# Mutating a minibinder against an Acidobacteriota response regulatory domain-containing protein

Target sequence: MERLPLLLIEDERAVMDFIRIALERNGYTCKTANSAIEGIKVLESDEFIGVISDMRTPGGATGADVHAWIVKNRPELKNKVLFITGDTVNEDTLKALNATGAPYIEKPFRVQELLSTVEKIFGKAQ

Starting binder sequence: MSLRELRAAFRRLPELDDDELEELLFEIYARMFRHPRDADIYQELYDEVVAAIEFRFRRKRREARRRRRRR

In silico complex, binder last:
């Protein structure tokens, strides 16, 4: 049975691979984007069960921009966004995360932390 | 995990089970995050572990399909 994928927005290859491998081994299907702009473009053309995005991406747009786009254009996904962050000690980063109201996990993270959070937000893989 | 322990685990890569491979992947990933100046060195090791994990995952899926297939 084919499932709608999770969209992964991350420019760091190691982080992207870590997330993708963990999810695919546990029954989720994934599509990838290397920037917020690419991610939004894919969201316009395809359907997803949700989005996992780094808060920072190259190209002048951020994960917050992806979330704002989703709230406006795909409101069914507004509670289906998970952020990955490398710097919650930074107050500006925390303010941006809190403004979205979306959950987040901190890098580096273990597979179990990712999987438990993903299941909570997006449901079980099968 | 020290660099010495990491290299020892890497020499044993074919002997590691799936949980050990996952732990090794995490340890390399965490080192890349903590030591960004050395990320290129760790990326090569990371890629080899990723390849090993993906090879095993694909093989297990093929074997599972063969066992469940009706003829």
């Amino acid at each position: 049975m084919e499932r709608l994928p999770l969209l992964l927005i991350e420019d760091e290859r190691a982080v992207m691979d870590f997330i993708r491998i963990a999810l695919e081994r546990n029954g989720y299907t994934c599509k990838t984007a290397n920037s917020a702009i690419e991610g939004i473009k894919v969201l316009e053309s395809d359907e997803f069960i949700g989005v996992i995005s780094d808060m920072r991406t190259p190209g002048g747009a951020t994960g917050a921009d992806v979330h704002a786009w989703i709230v406006k254009n795909r409101p069914e996904l507004k509670n289906k966004v998970l952020f990955i962050t490398g710097d919650t000690v930074n107050e500006d980063t925390l303010k941006a995360l809190n403004a979205t109201g979306a959950p987040y996990i901190e890098k580096p993270f273990r597979v179990q932390e990712l999987l438990s959070t993903v299941e909570k937000i997006f449901g079980k893989a099968q | 995990m020290s660099l010495r322990e990491l290299r020892a685990a890497f020499r044993r890569l074919p002997e590691l089970d799936d949980d050990e491979l996952e732990e090794l992947l995490f340890e390399i990933y965490a080192r890349m995050f903590r030591h960004p100046r050395d990320a290129d060195i760790y990326q090569e090791l990371y890629d080899e572990v990723v390849a090993a994990i993906e090879f095993r995952f694909r093989r297990k899926r093929r074997e599972a399909r063969r066992r469940r297939r009706r003829r």

All structures and binding changes here were computed predictions, not measurements.

## 1. Variant F33S

Phe33, in the binder's second helix, rested against the target's Gly86, Lys107 and Pro108. F33S probably made no real difference to binding, and the starting design remained the current lead. Serine only grazed Pro108, a residue that binder Phe26 also stopped touching. The tolerance of so small a side chain suggested that the ring at 33 was dispensable.

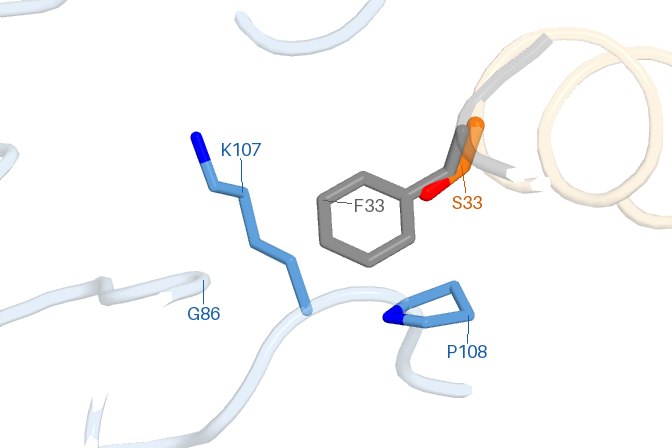
F33S beside target Gly86, Lys107 and Pro108, with the old side chain gray, the new one orange and target residues blue. Here and below, any dashes link polar atoms that lie close in one sampled model; a bond that most other predictions lack is treated as absent in the text.

## 2. Variant A30V, Y46H

Binder Ala30 touched target Pro108, while Tyr46, in the third helix, lay on target Ala14 and hydrogen-bonded to the backbone of Ala14 and Phe18. When introduced together, A30V and Y46H improved predicted binding, and the variant became the current lead.

His46 stayed on Ala14 and formed a hydrogen bond with target Asp17, which binder Val50 now also touched. Val30 only brushed Pro108, and binder Ile53 and Phe57 lost their packing on target Arg25. Histidine may have suited the acidic neighbor, but neither mutation was tested alone.

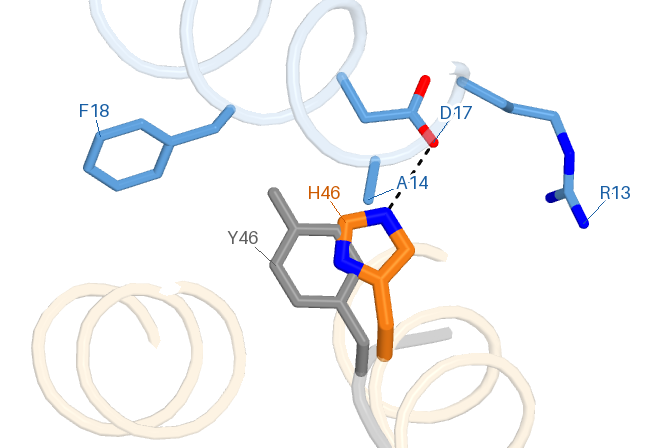
Y46H with target Arg13, Ala14, Asp17 and Phe18.

## 3. Variant D18G, F26Y, D47A

Binder Asp18 grazed target Arg25, and Phe26 packed against target Phe18, Phe109 and Arg110. Binder Asp47 formed a salt bridge with target Arg13, close to the like-charged Asp17. With these three mutations, predicted binding went down, and none was kept.

Gly18 and Tyr26 made the same contacts as their predecessors. Ala47 hardly reached Arg13, and binder His46 came away from Asp17. The missing salt bridge was the likeliest cause, though the mutations were not separated.

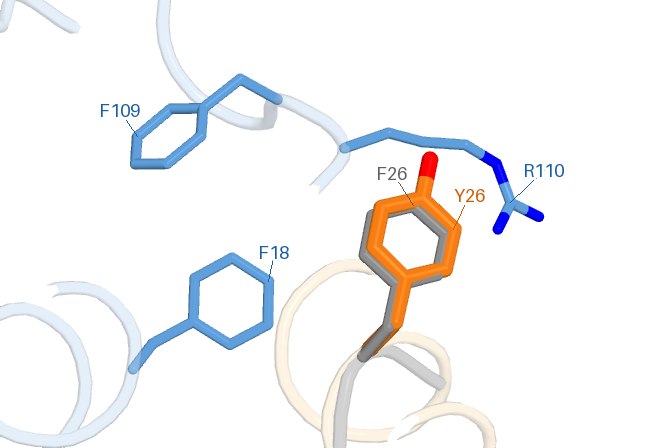
F26Y with target Phe18, Phe109 and Arg110.

## 4. Variant Y29W

Tyr29, in the binder's second helix, sat against the target's Val15, Phe18 and Pro108. Given Y29W, the variant was expected to surpass the current lead in binding, and it took over that role. Tryptophan kept those partners and also reached target Lys107 and Phe109. Its larger ring system probably filled more of the mostly nonpolar space between the target's helix and loop.

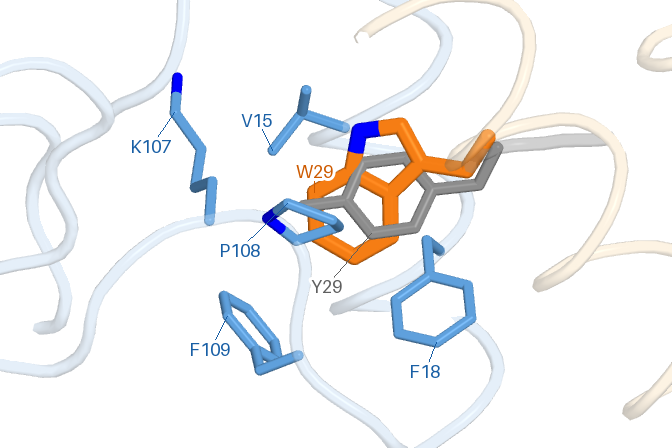
Y29W with target Val15, Phe18, Lys107, Pro108 and Phe109.

## 5. Variant R67P

Arg67, near the end of the binder's third helix, had no lasting contact with the target. What R67P did to modelled binding was essentially nothing, so it was not carried forward. Proline made no contact either. It tends to break helices, but any distortion here was presumably too remote to matter.

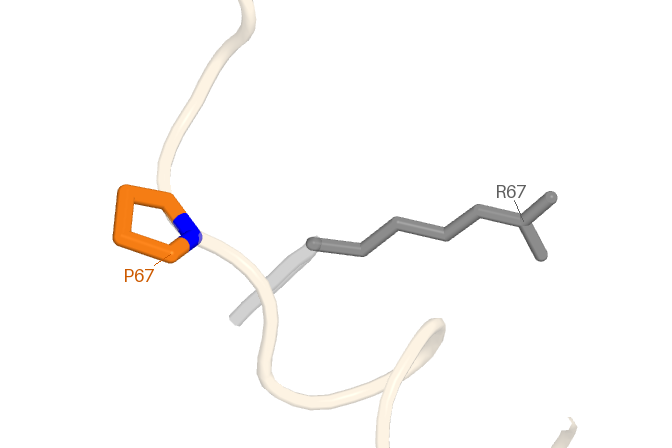
R67P, with the old binder laid onto the new pose and no target residue near enough to draw.

## 6. Variant I53D

Ile53, in the binder's third helix, packed against target Ile21. Compared with the current lead, I53D was predicted to reduce affinity sharply, and it was dropped.

Asp53 gave up Ile21 for a salt bridge with target Arg25, while binder Glu22 lost its own bridge to that arginine. Smaller packing shifts occurred elsewhere. Arg25 had thus only changed partners, and the likely cost was placing a charge, which prefers water, where two greasy side chains had met.

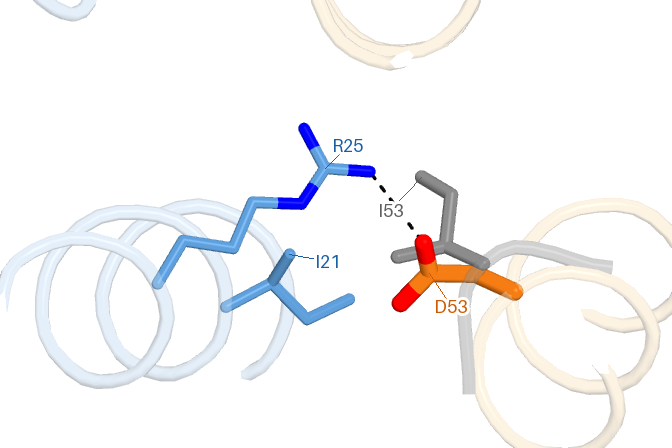
I53D with target Ile21 and Arg25.

## 7. Variant R68N

Arg68 lay in the binder's arginine-rich tail, without a steady partner on the target. R68N probably left binding unchanged, and the current lead stood. Asparagine found no partner either, suggesting that this positive charge added little.

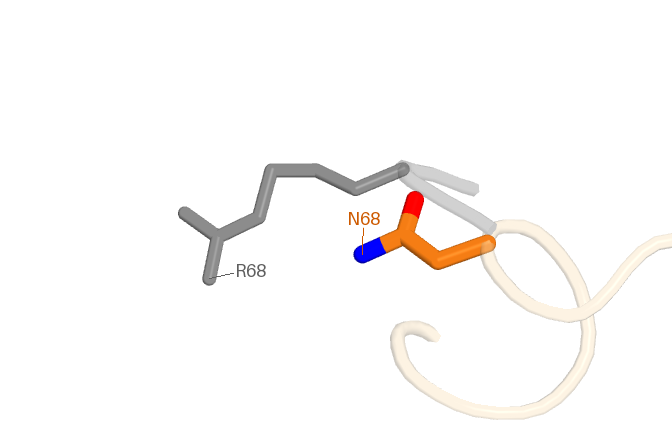
R68N, with no target residue close enough to show.

## 8. Variant D40A, R67P

Asp40 and Arg67, toward opposite ends of the binder's third helix, made no consistent target contacts. When introduced into the binder, D40A and R67P had no appreciable effect on predicted binding, and neither was retained. Both new residues stayed clear of the target. Binder Gln43 settled against target Arg13 and binder Phe33 left target Lys107, shifts that were apparently minor or offsetting.

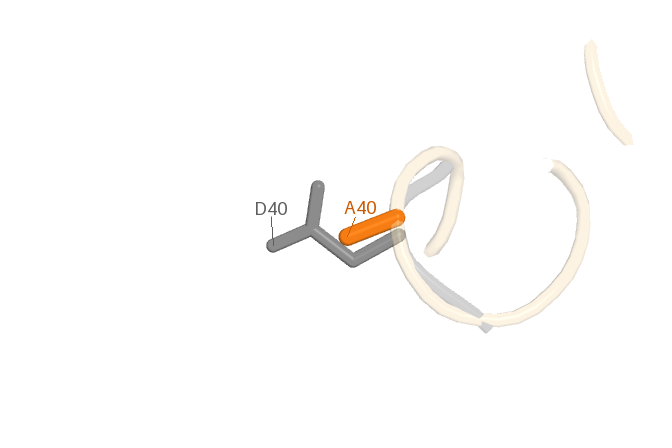
D40A, with no target residue within drawing range.

## 9. Variant F26Y, F33M, R62A

Binder Phe26 lay against target Phe18, Phe109 and Arg110, and Phe33 against Lys107 and Pro108; binder Arg62 had no steady contact. Predicted binding went up with this trio, and all three mutations entered the current lead.

Tyr26 kept the old contacts and added Pro108, Met33 held the same loop residues as before, and Ala62 stayed off the target. Binder Gln43 also touched target Arg13. A closer fit to the loop, from tyrosine or the flexible methionine, was plausible, but no single mutation could be credited. F26Y had also been in variant 3, which made it a less likely cause of that loss.

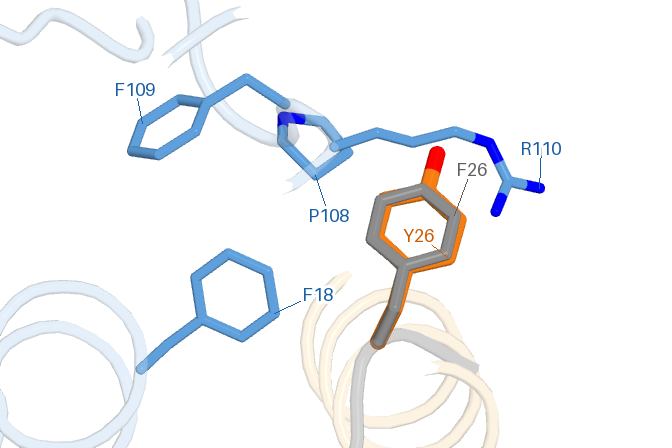
F26Y with target Phe18, Pro108, Phe109 and Arg110.

## 10. Variant D18N, L25N

In the binder's second helix, Asp18 skimmed target Arg25 and Leu25 packed on target Phe18. Given D18N and L25N, the variant was expected to fall far short of the current lead in binding, and it was discarded.

Asn18 leaned on Arg25 and Asn25 still touched Phe18, so the contacts alone did not explain the drop. Chemistry pointed toward L25N, although it was not isolated: asparagine is a polar partner for a hydrophobic ring and supports a helix less well than leucine.

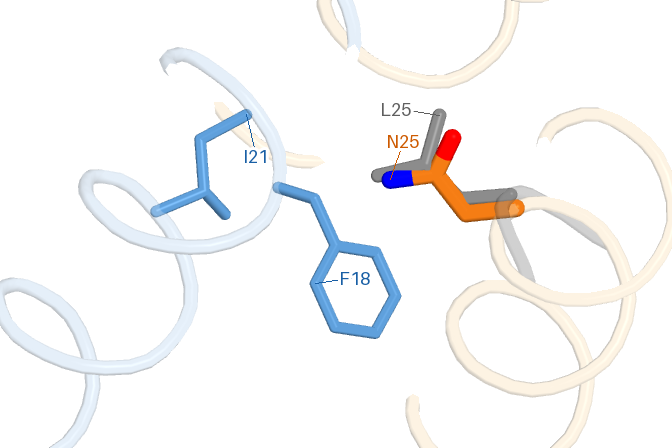
L25N with target Phe18 and Ile21.

## 11. Variant H46N, E54D

Binder His46 touched target Ala14 and hydrogen-bonded to Asp17, while binder Glu54 formed a salt bridge with target Arg20. This variant did essentially nothing to computed binding, and the current lead was retained.

Asn46 kept only Ala14. The shorter Asp54 preserved the Arg20 bridge but sat near the target's like-charged Glu24, which binder Phe57 now touched. Unless the changes offset each other, the hydrogen bond at 46 was not essential, and either acid could serve at 54.

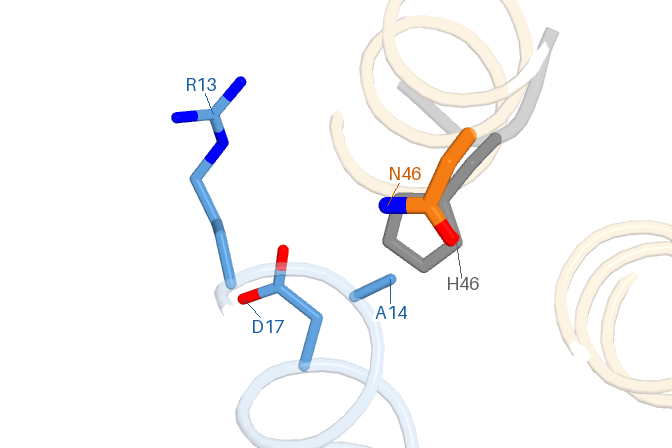
H46N with target Arg13, Ala14 and Asp17.

## 12. Variant W29I, H46K, F57E

Binder Trp29 spanned target Val15, Phe18 and the Lys107 to Phe109 stretch of loop. His46 contacted target Ala14 and Asp17, and Phe57 lay on target Arg25. Compared with the current lead, the triple variant was predicted to lose much of its affinity, and it was set aside.

Ile29 touched only Ala14 and Phe18, abandoning the loop. Lys46 gained a salt bridge with Asp17 but came close to the positive Arg13. Glu57 paired with Arg25, which binder Lys60 also approached unfavorably, and binder Gln43 and Val50 lost contacts. Given variant 4, removing tryptophan was a strong suspect, though the new charges may have contributed.

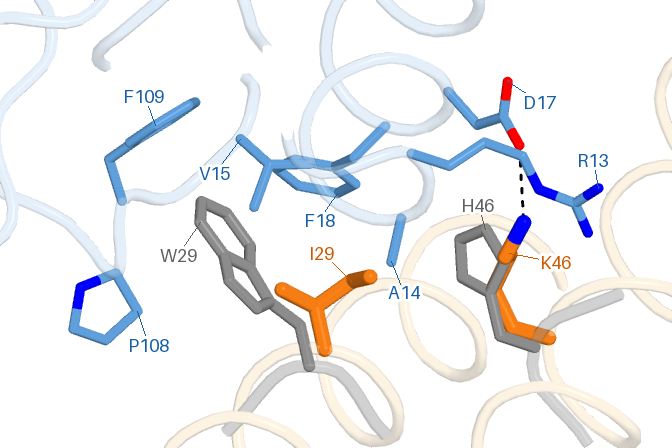
W29I and H46K with target Arg13, Ala14, Val15, Asp17, Phe18, Pro108 and Phe109.

## 13. Variant F57M

Phe57, in the binder's third helix, rested on target Arg25. F57M probably improved binding, and this variant became the current lead. Methionine lay against both Glu24 and Arg25 of the target. Phenylalanine had also reached Glu24 in some models, so the gain may have come from how well a flexible, uncharged chain fitted along the carbon stems of those residues.

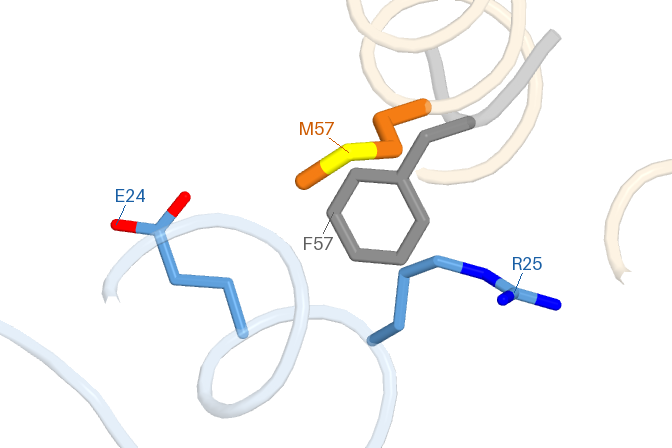
F57M with target Glu24 and Arg25.

## 14. Variant R68N

Binder Arg68 still had no regular contact with the target. When introduced into this newer background, R68N had no clear effect on predicted binding and was not adopted. Asn68 remained off the interface, as in variant 7.

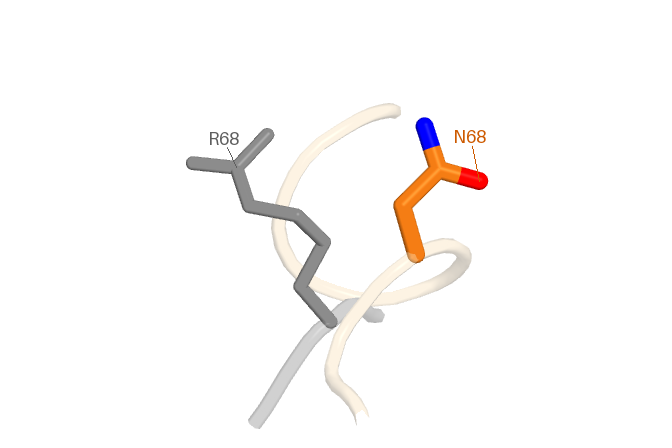
R68N, with no target residue near enough to appear.

## 15. Variant D47R, R67P

Binder Asp47 paired with target Arg13 and sat near target Asp17, whereas binder Arg67 had no steady partner. Modelled binding went down with D47R and R67P, and the current lead stayed in place.

Neither new residue held a target contact. Binder Gln43 left Arg13, and His46 left Asp17. Since R67P had been neutral earlier, D47R was the probable cause, replacing attraction to Arg13 with a like charge. As in variant 3, removing the acid at 47 also seemed to loosen its neighbors.

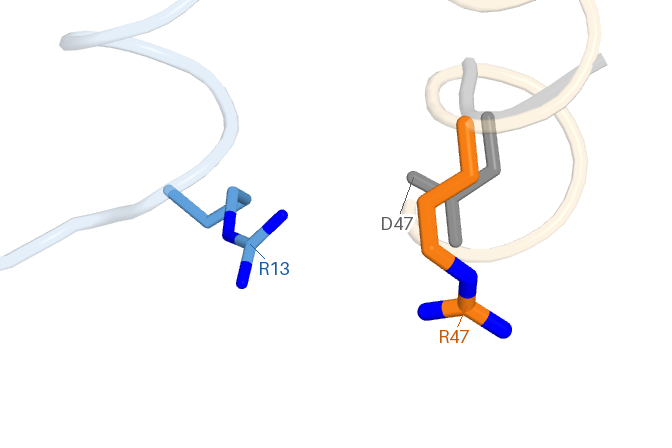
D47R with target Arg13.

## 16. Variant R67P

Arg67, in the binder's tail, again lacked a stable target contact. Given R67P alone, the variant was expected to equal the current lead in binding, and it was not kept. Pro67 stayed away from the target, which strengthened the case against D47R in variant 15.

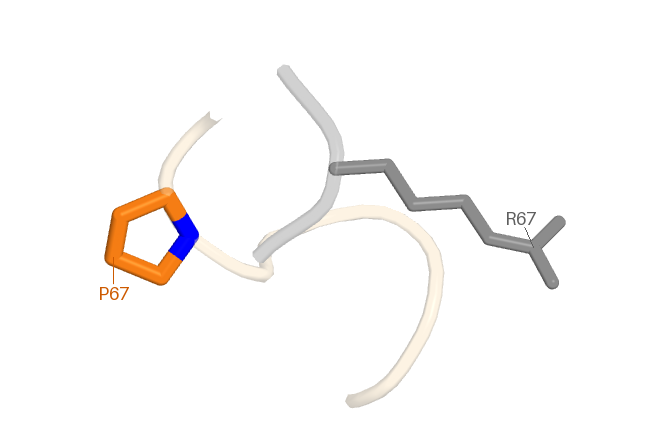
R67P, with the old binder superposed on the new pose and no target residue close enough to draw.

## 17. Variant D18G

Asp18, early in the binder's second helix, made only glancing contact with target Arg25. D18G did essentially nothing to predicted binding, leaving the current lead unchanged. Glycine also just grazed Arg25, while binder Glu22 packed on that arginine and Tyr26 on target Pro108. The aspartate appeared unnecessary, which pointed further toward D47A in variant 3 and L25N in variant 10.

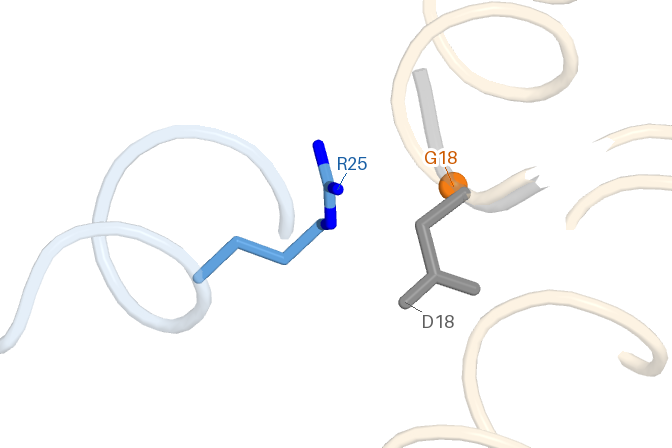
D18G with target Arg25.

## 18. Variant D18G, R31G, R68N

Binder Asp18 brushed target Arg25, and binder Arg31 and Arg68 had no steady contacts. Compared with the current lead, this combination was predicted to preserve affinity, and it was not carried forward.

The backbone of Gly18 hydrogen-bonded to Arg25, while Gly31 and Asn68 stayed off the target. Binder Glu22 and Tyr26 shifted as in variant 17, and Gln43 left target Arg13. These peripheral changes apparently counted for little.

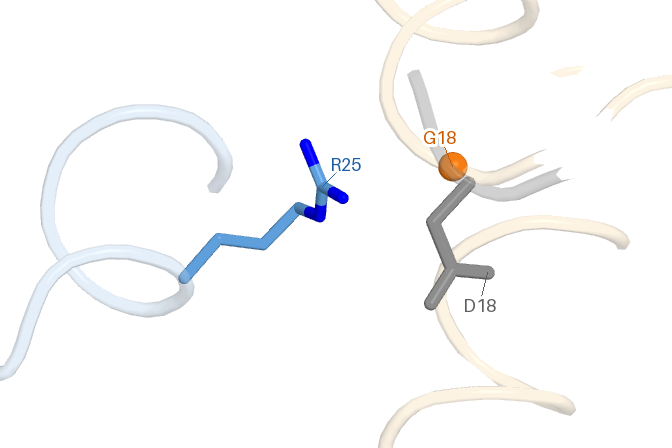
D18G with target Arg25.

## The best design

Variant 13 was the best overall, carrying F26Y, Y29W, A30V, F33M, Y46H, F57M and R62A. Its predicted binding was far better than that of the starting design, and its interface was modelled with confidence.

Final binder sequence: MSLRELRAAFRRLPELDDDELEELLYEIWVRMMRHPRDADIYQELHDEVVAAIEFRMRRKRAEARRRRRRR

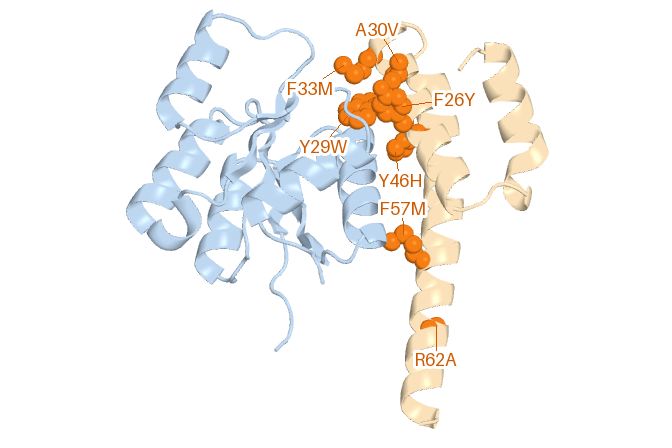
The whole final complex, with the target pale blue, the binder pale orange and side chains that differ from the start as orange spheres.

## What this target wants from a binder

The predictions favored a hydrophobic center covering the target's Val15, Phe18, Ile21 and the loop around Pro108. They preferred tryptophan at binder position 29, spanning helix and loop, with nonpolar Leu25 on Phe18 and Ile53 on Ile21. An aromatic residue at 26 completed this surface, and methionine outperformed phenylalanine at 57, along target Glu24 and Arg25.

Around that center, the favored design set acids against the target's arginines. The best supported was binder Asp47 with target Arg13. Glu54 paired with Arg20, Glu23 with Arg110, and Asp19 and Glu22 with Arg25, although the need for those charges was not tested. Binder positions 18 and 33 and the tail accepted very different residues, and 46 appeared to accept histidine or asparagine.

The predictions argued against removing or reversing the charge at 47, shrinking the ring at 29, or making 25 or 53 polar, with only the case at 53 resting on a single mutation. They also warned against trading nonpolar packing for salt bridges: the new bridges at 46, 53 and 57 all appeared in variants with much weaker predicted binding.